The target was an N-acetyltransferase domain-containing protein.

Target sequence: MKIAESERVFIRRFLQQDAQGLLNYLSAPYPACFFDEKLADLEAAVQEARKRSIDATQFALCLQQTGDLIGHLFACDDEEPDARTRNVGWYLNPAYQGHGYAQEAATCLFNYLFREKNVRRIYAYVADDNAGSQRLCQRLGMRLEGCFKEHVSFTDHNGIAIYENTQVYAILQKEWRIS

Starting nanobody, numbered sequentially rather than by an antibody scheme: EVQLVESGGGLVQAGDSLRLSCTASGRLSSSALMAWFRQAPGKEREFVSVINFFEGPTDYADSVRGRFSISADSAKNTVYLQMNSLKPEDTAVYYCAVVKPGGGYGNSLINYVLHWGQGTQVTVSS

Predicted starting complex, target first:
Amino acid sequence: MKIAESERVFIRRFLQQDAQGLLNYLSAPYPACFFDEKLADLEAAVQEARKRSIDATQFALCLQQTGDLIGHLFACDDEEPDARTRNVGWYLNPAYQGHGYAQEAATCLFNYLFREKNVRRIYAYVADDNAGSQRLCQRLGMRLEGCFKEHVSFTDHNGIAIYENTQVYAILQKEWRIS
Amino acid sequence: EVQLVESGGGLVQAGDSLRLSCTASGRLSSSALMAWFRQAPGKEREFVSVINFFEGPTDYADSVRGRFSISADSAKNTVYLQMNSLKPEDTAVYYCAVVKPGGGYGNSLINYVLHWGQGTQVTVSS
Repeated sequence: MKIAESERVFIRRFLQQDAQGLLNYLSAPYPACFFDEKLADLEAAVQEARKRSIDATQFALCLQQTGDLIGHLFACDDEEPDARTRNVGWYLNPAYQGHGYAQEAATCLFNYLFREKNVRRIYAYVADDNAGSQRLCQRLGMRLEGCFKEHVSFTDHNGIAIYENTQVYAILQKEWRIS
Repeated sequence: EVQLVESGGGLVQAGDSLRLSCTASGRLSSSALMAWFRQAPGKEREFVSVINFFEGPTDYADSVRGRFSISADSAKNTVYLQMNSLKPEDTAVYYCAVVKPGGGYGNSLINYVLHWGQGTQVTVSS
């Protein structure tokens, strides 16, 4: 039940059976902005899969060839005054980095949002230390619109707060190209 | 602001069916979850069922799975709870709720409720 797809990946709704797949890449997440998504064990992963299975803002990212879960994306509107705006993000299993999968996934998500869901504006928060996502936003044609100093905090493995700056990238429907 | 109006409660006998309705006034987020909770006399409010209002995925408490069915009609901005094979232990005030997604599942969804209805009484006599 594919929501959107490309040559090598597709996105779908999460299923309760995704528990082991989630655990595989969220047992030791990186970088720091993902530390709060850590899943300690299979029981936590079962709970998370159940939670995501009813949450249509979350998208399971899968390989076309195997169906394997290799990451996720999200598209949220719950804090937006405008119904046609989405905050998006993505996380790719580190084992699958370096192959262009995140770009394929974000491209097919943006196609879905802009063309099928008639979204008008997409924006992403990207941490200062996440050079990979910064470059991906640039390759997607997104504009850097701001930087919020010490915008968020995360807890490291010692329980110490880490304060991070947040960049904001955005793109409009009328700016989105088909290639 | 979203307001929720429940209807359809009443007194029925064990084994009967009953259908609750909850109509939302105002605009729901495209990601909105809608849920039913219930509170029996002397007990804490507990999760019954949840639906992703626009997309359709559902979840149920184990005590009602297979007997209750949640559904949505987005054109009427309404969620339904079809309750079949009712038992005396289903006696409770049933509350409709709008729930923020991403926070939890089952009973933990109560911590993410954005709006409550006023509730409707369901009484199942033996």

All structures and all effects of mutation described here were computed predictions, not measurements.

## Round 1: G102R

G102R, in CDR3 of the starting design, lowered predicted affinity. Gly102 had hydrogen-bonded through its backbone to target Lys51 and Asp55. Arginine lost those bonds and only grazed target Asp55, Thr57, Gln58 and Cys76, forming no salt bridge despite the nearby acid. The close backbone approach was probably worth more than the added charge. The starting design remained the current lead.

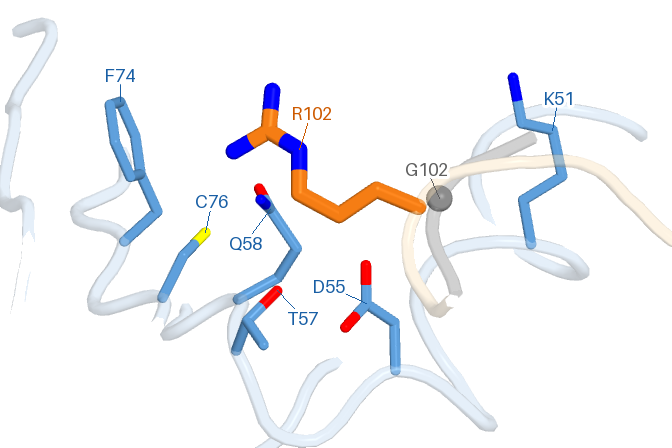
G102R near target Lys51, Asp55 and Thr57, with the old side chain in gray, the new one in orange and target residues in blue. Each close-up shows one of several predicted models, with close polar atoms joined by dashes; only those that persist from model to model count as bonds in the text.

## Round 2: K100L and P101G

Together, K100L and P101G in CDR3 left predicted affinity essentially unchanged. Leucine rested against target Asp78, replacing the lysine's salt bridges to Asp78 and Glu79. Pro101 had only brushed target Asp55, whereas glycine made a backbone hydrogen bond to Asp78. The pose shifted, and binder Ser31 lost its hydrogen bond to target Asp77. Gains and losses may have cancelled, and neither mutation was kept.

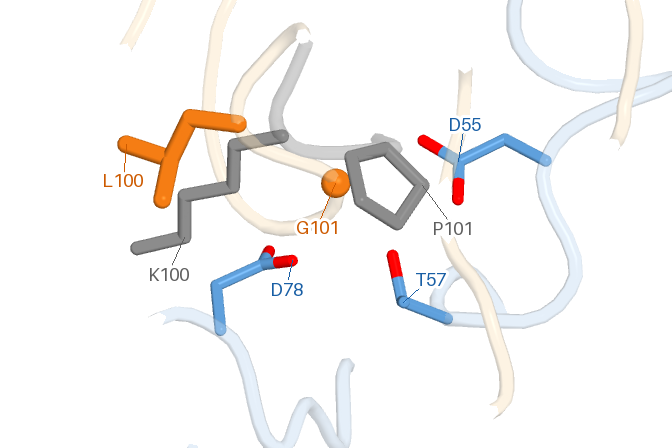
K100L and P101G near target Asp55, Thr57 and Asp78, with the old binder laid onto the new pose.

## Round 3: K100Q and Y105H

With K100Q and Y105H in CDR3, the modelled interface deteriorated. Neutral Gln100 gave up the salt bridges and found no stable partner. Tyr105 had lain against target Gln47 and Arg50, hydrogen-bonding to the former; histidine lay against Gln47 and Lys51 without that bond. Binder Ser29 also lost its hydrogen bond to target Asp77. Either mutation could have been responsible, and both were dropped.

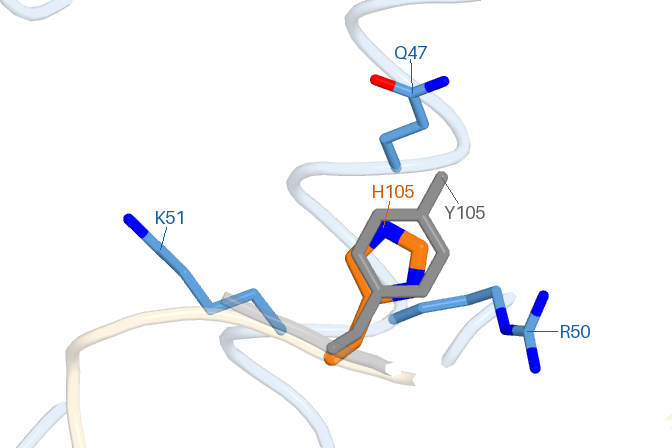
Y105H beside target Gln47, Arg50 and Lys51.

## Round 4: D59Y

D59Y in CDR2 gave lower predicted affinity than the current lead. Asp59 had sat against Arg50 on a target helix and formed a salt bridge with it. The variant could not be placed reliably, so the tyrosine's contacts are unknown. A bulky neutral ring cannot reproduce that charge pairing, a plausible reason for the decline. Asp59 stayed.

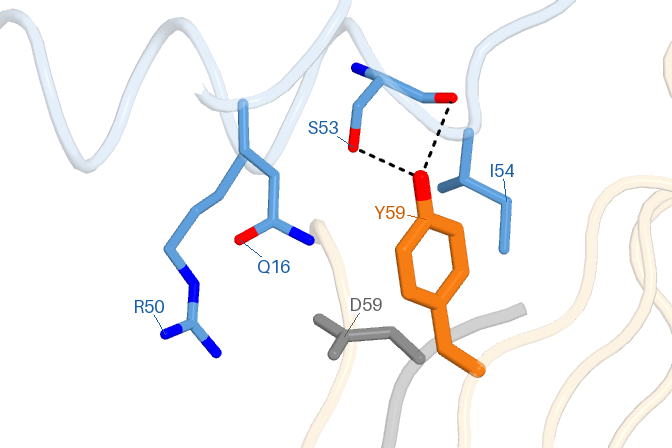
D59Y with target Gln16, Arg50, Ser53 and Ile54.

## Round 5: G102Q

G102Q caused the modelled interface to deteriorate and was discarded. The glycine's backbone hydrogen bonds to target Lys51 and Asp55 gave way to glancing contacts with those residues, Thr57 and Cys76. Since neutral glutamine fared like arginine, the lost backbone bonds seemed a likelier cause than charge.

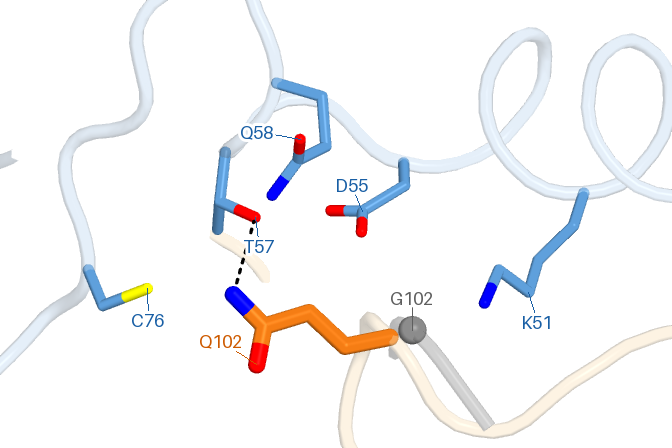
G102Q among target Lys51, Asp55, Thr57 and Cys76.

## Round 6: S29P, D59L, K100G and G103D

Combining S29P, D59L, K100G and G103D across the three CDRs made predicted affinity far lower. The mutations removed the Ser29 hydroxyl that bonded to target Asp77, the Asp59 charge facing target Arg50, and the Lys100 charge facing target Asp78 and Glu79. Gly103 had only skimmed target Lys51. No dependable pose emerged. Losing several polar anchors at once may explain the decline, but no single mutation could be blamed, and none was retained.

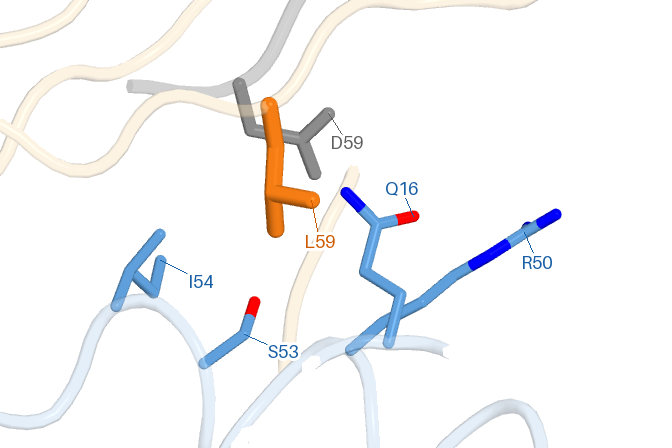
D59L near target Arg50, Ser53 and Ile54.

## Round 7: S30W

S30W in CDR1 improved the modelled interface greatly. Ser30 had hydrogen-bonded to target Asp77 through both backbone and side chain. Tryptophan preserved the backbone bond and spread its ring over target Ala56, Thr57, Asp77 and Arg86.

An indole can cover small side chains and the flat face of an arginine, and here it bridged two target loops and a strand. That added packing apparently far outweighed the loss of the hydroxyl bonds from binder Ser30 and its neighbour Ser29 to Asp77. This variant became the current lead.

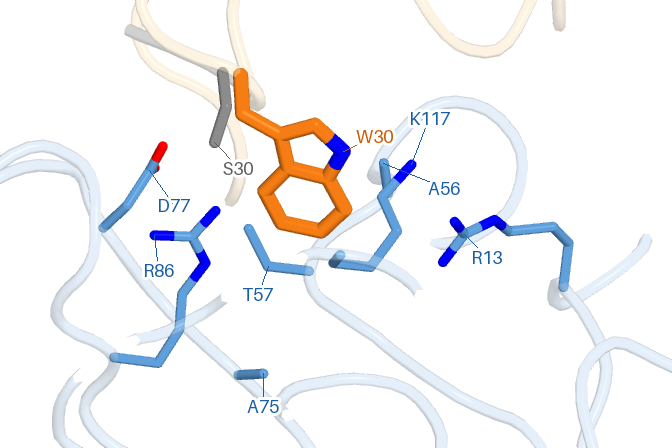
S30W with target Ala56, Thr57, Asp77 and Arg86.

## Round 8: Y105G

Y105G, made on the Trp30 lead, lowered predicted affinity. The CDR3 tyrosine had leaned on target Gln47 and Arg50, while glycine made only faint contact with Gln47 and Lys51. The long side chains of this helix offer a surface for a ring to cover, and leaving it bare probably caused the loss. Tyr105 was retained.

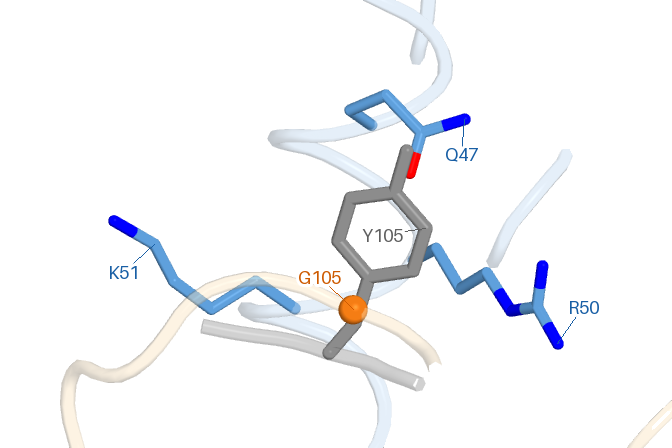
Y105G opposite target Gln47, Arg50 and Lys51.

## Round 9: L33D and K100T

After L33D in CDR1 and K100T in CDR3, the modelled interface deteriorated sharply. Leu33 had made hydrophobic contact with target Ile54, and Lys100 had both packed against and salt-bridged to target Asp78. The variant's placement was too uncertain to assign new contacts. A carboxylate beside isoleucine would be costly to bury, and threonine cannot form a salt bridge, but these effects were not separated. The current lead stood.

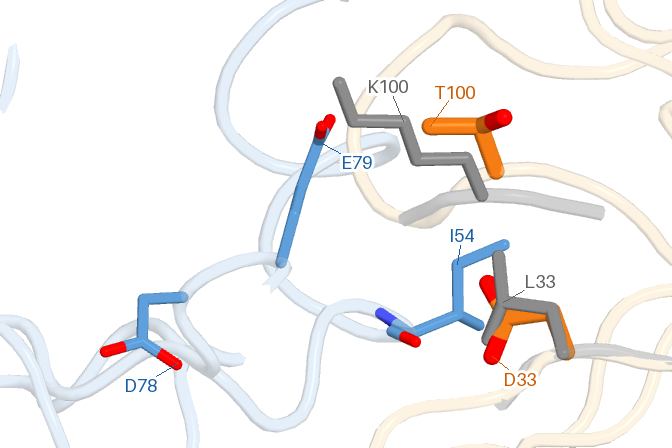
L33D and K100T with target Ile54, Asp78 and Glu79.

## Round 10: S29F and K100R

S29F in CDR1 and K100R in CDR3 together raised predicted affinity. Ser29 by now scarcely reached target Asp77, whereas phenylalanine lay across Asp77 and Asp78. Arg100 kept the lysine's packing and salt bridge at target Asp78 and added a bridge to Glu79, as suits a broad guanidinium group. Binder Ser31 also gained a backbone hydrogen bond to target Asp77. Both mutations plausibly helped engage this acidic loop, though their shares are unknown, and both entered the current lead.

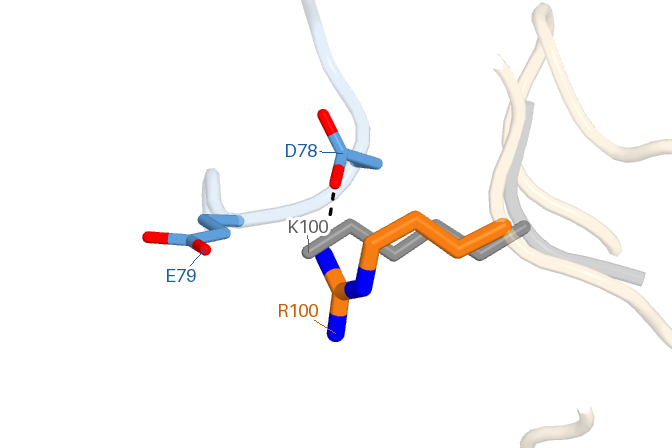
K100R beside target Asp78 and Glu79.

## Round 11: Y105F

Y105F made no appreciable difference to predicted affinity. Phenylalanine covered target Gln47 and Arg50 just as tyrosine had. Taken with the glycine result, this suggested that the ring did the useful work and the hydroxyl was dispensable in this design. The current lead kept its tyrosine.

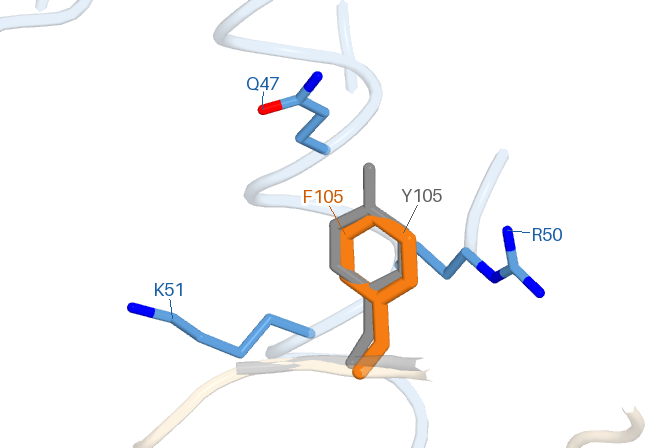
Y105F alongside target Gln47, Arg50 and Lys51.

## Round 12: W30N

With W30N, predicted affinity was much lower. Asparagine maintained the backbone hydrogen bond to target Asp77 and still touched Arg86, but the packing against Ala56, Thr57 and Asp77 disappeared. As with the original serine, a small polar residue supplied the backbone bond without the coverage, pointing to the large ring as the source of the benefit. Trp30 stayed.

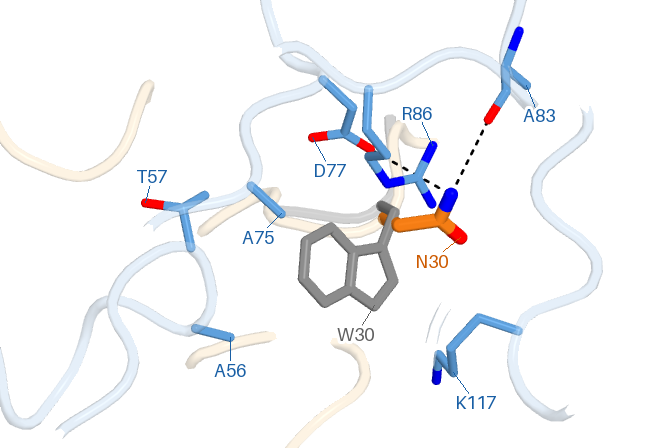
W30N amid target Ala56, Thr57, Asp77 and Arg86.

## Round 13: F29G, W30S, R100K and P101A

The set F29G, W30S, R100K and P101A made the modelled interface deteriorate severely. Gly29 and Lys100 held no lasting contacts where their predecessors had engaged the target's acidic loop. Ser30 offered just a hydrogen bond to target Asp77, and Ala101 hardly met target Asp55, against which proline had rested. Binder Ser31 lost its backbone bond to Asp77, although binder Asp59 gained packing against target Arg50.

Round 12 made the missing tryptophan a likely contributor, without clearing the other mutations. All were discarded.

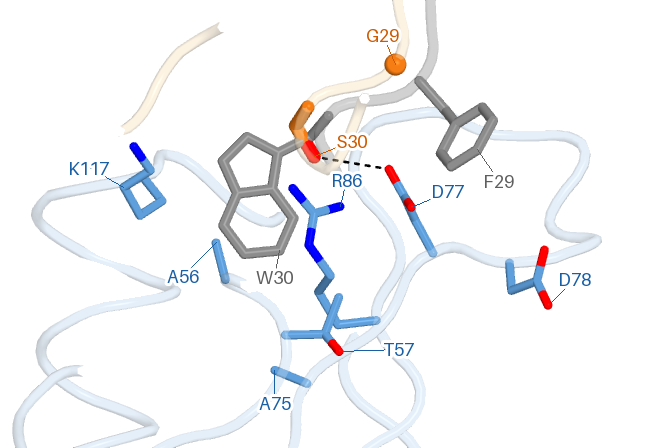
W30S and F29G with target Ala56, Thr57, Asp77, Asp78 and Arg86.

## Round 14: R100K and P101K

R100K and P101K in CDR3 resulted in lower predicted affinity. Lys100 stayed only marginally in touch with target Asp78, losing the arginine's salt bridges to Asp78 and Glu79. Lys101 kept the proline's contact with target Asp55, reached Thr57 and formed its own bridge to Asp78. Those gains apparently did not compensate, suggesting that the placement of positive charge mattered more than its amount. The current lead was unchanged.

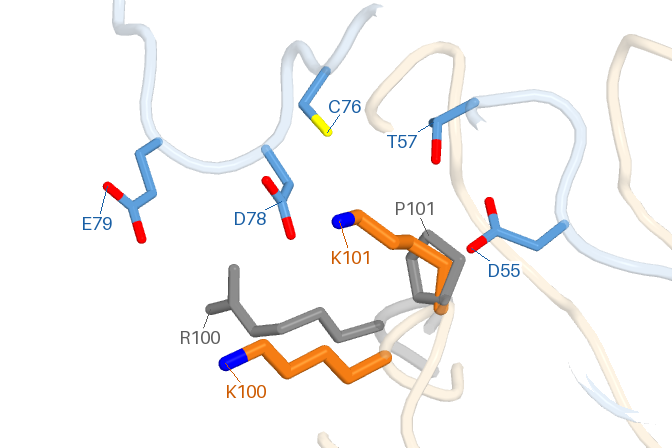
R100K and P101K near target Asp55, Thr57, Asp78 and Glu79.

## Round 15: P57M, T58S, V99A and I110L

With P57M and T58S in CDR2, plus V99A and I110L in CDR3, the modelled interface improved. Pro57 had contacted target Arg13 and Ile54; flexible methionine instead lay along Ser53, Ile54 and Ala56. Binder position 58 only grazed Ile54 before and after, and positions 99 and 110 had no persistent target contact in either design.

Elsewhere, binder Pro101 moved from target Asp55 to Thr57 and Asp78, while binder Leu33 and Tyr105 lost their packing against target Ile54 and Gln47, respectively. Methionine offered the most direct explanation, but the other mutations may have adjusted loop shape. All four were carried into the current lead.

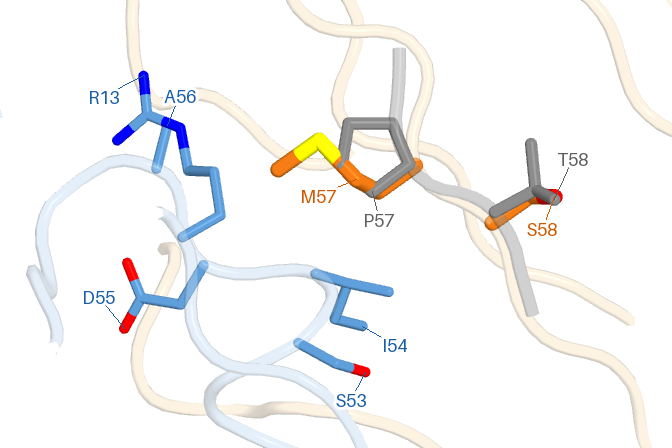
P57M and T58S with target Arg13, Ser53, Ile54 and Ala56.

## Round 16: M57F

M57F brought predicted affinity down. Phenylalanine touched target Arg13 and Ile54, as proline once had, and gave up Ser53 and Ala56. Binder Glu55 also lost its packing against Ala56. A rigid ring probably followed this surface less well than a flexible chain, so hydrophobic bulk alone seemed insufficient. Met57 was kept.

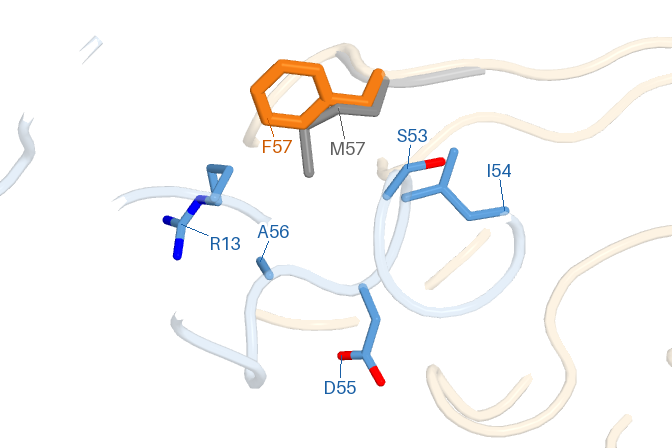
M57F beside target Arg13, Ser53, Ile54 and Ala56.

## Round 17: W30Y, N52Q, R100N and G102H

Under W30Y, N52Q, R100N and G102H, predicted affinity held roughly level. Tyr30 kept the backbone bond to target Asp77 and the contact with Ala56, trading the tryptophan's other packing for contact with Lys117 and a hydrogen bond to Arg13. In CDR2, Gln52 rested on target Ile54 and Ala56, replacing the asparagine's hydrogen bond to the Ile54 backbone. Asn100 hydrogen-bonded to target Asp78 without a salt bridge.

Gly102 by now only skirted target Lys51 and Asp55, so it had less to lose than in earlier rounds, and histidine bonded to Asp55 and leaned on Thr57. Binder Glu55 lost its packing against target Ala56. The new contacts seemingly balanced the lost ones, and the current lead was not replaced.

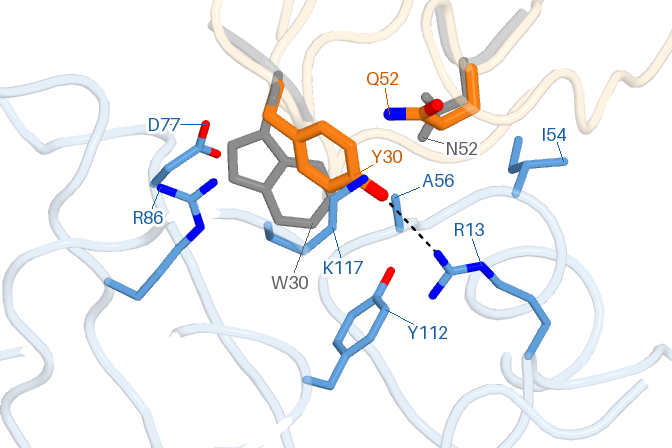
W30Y and N52Q with target Arg13, Ile54, Ala56, Asp77 and Lys117.

## Round 18: N52K, R100N, G104L and Y105W

N52K, R100N, G104L and Y105W together left predicted affinity far lower. In the current lead, Asn52 bonded to the backbone of target Ile54, Arg100 paired with target Asp78, Gly104 brushed target Lys51 and Ile54, and Tyr105 covered target Arg50 and Lys51. The variant had no trustworthy pose, so its contacts could not explain the result. Crowding against the helix or burial of lysine near Ile54 were possibilities, while R100N had been tolerated in different company. None of these mutations was adopted.

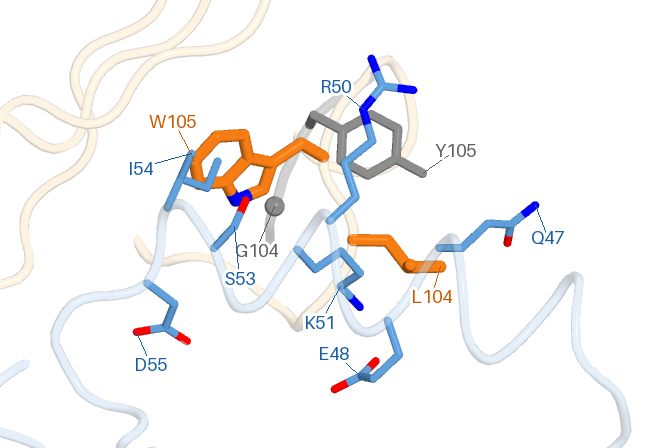
Y105W and G104L near target Gln47, Arg50, Lys51 and Ile54, with the variant laid onto the earlier design's pose.

## The resulting design

The best design overall came from round 15 and carried S29F, S30W, P57M, T58S, V99A, K100R and I110L. Its interface was modelled with confidence, and its predicted affinity was far higher than that of the starting nanobody.

Final sequence: EVQLVESGGGLVQAGDSLRLSCTASGRLFWSALMAWFRQAPGKEREFVSVINFFEGMSDYADSVRGRFSISADSAKNTVYLQMNSLKPEDTAVYYCAVARPGGGYGNSLLNYVLHWGQGTQVTVSS

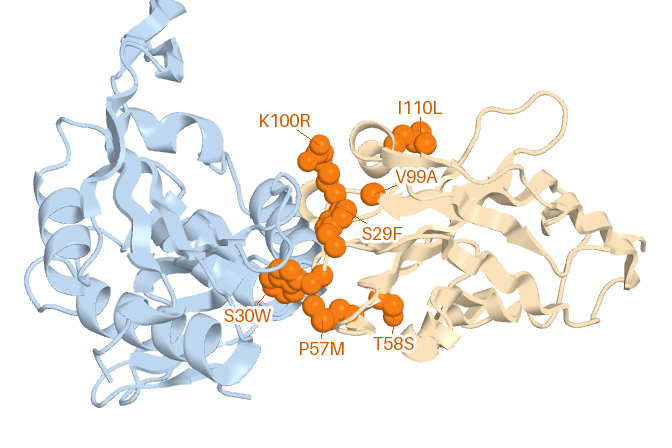
The whole final complex, with the target in pale blue, the binder in pale orange and side chains that differ from the start as orange spheres.

## What the predictions favored

The clearest preference was for a large aromatic residue at binder position 30, where tryptophan covered target Ala56, Thr57, Asp77 and Arg86 while its backbone bonded to Asp77. Tyrosine was tolerated, though tested only alongside other mutations. Along the target's acidic loop, from Asp77 to Glu79, the predictions favored binder Phe29 and Arg100 as a pair, with Ser31 contributing a hydrogen bond.

Around target Ile54, flexible, hydrophobic methionine was preferred to phenylalanine at binder position 57, accompanied by packing from binder Val50 and a hydrogen bond from Asn52. Target Arg50 was best served by aspartate at binder position 59 and a tyrosine or phenylalanine ring at 105.

The predictions argued against small polar residues at binder position 30, tyrosine in place of the acid at 59, glycine at 105, and arginine or glutamine at 102. Charges near target Ile54, at binder positions 33 or 52, and extra bulk at 104 and 105 also warrant caution, although that evidence came only from combined mutations.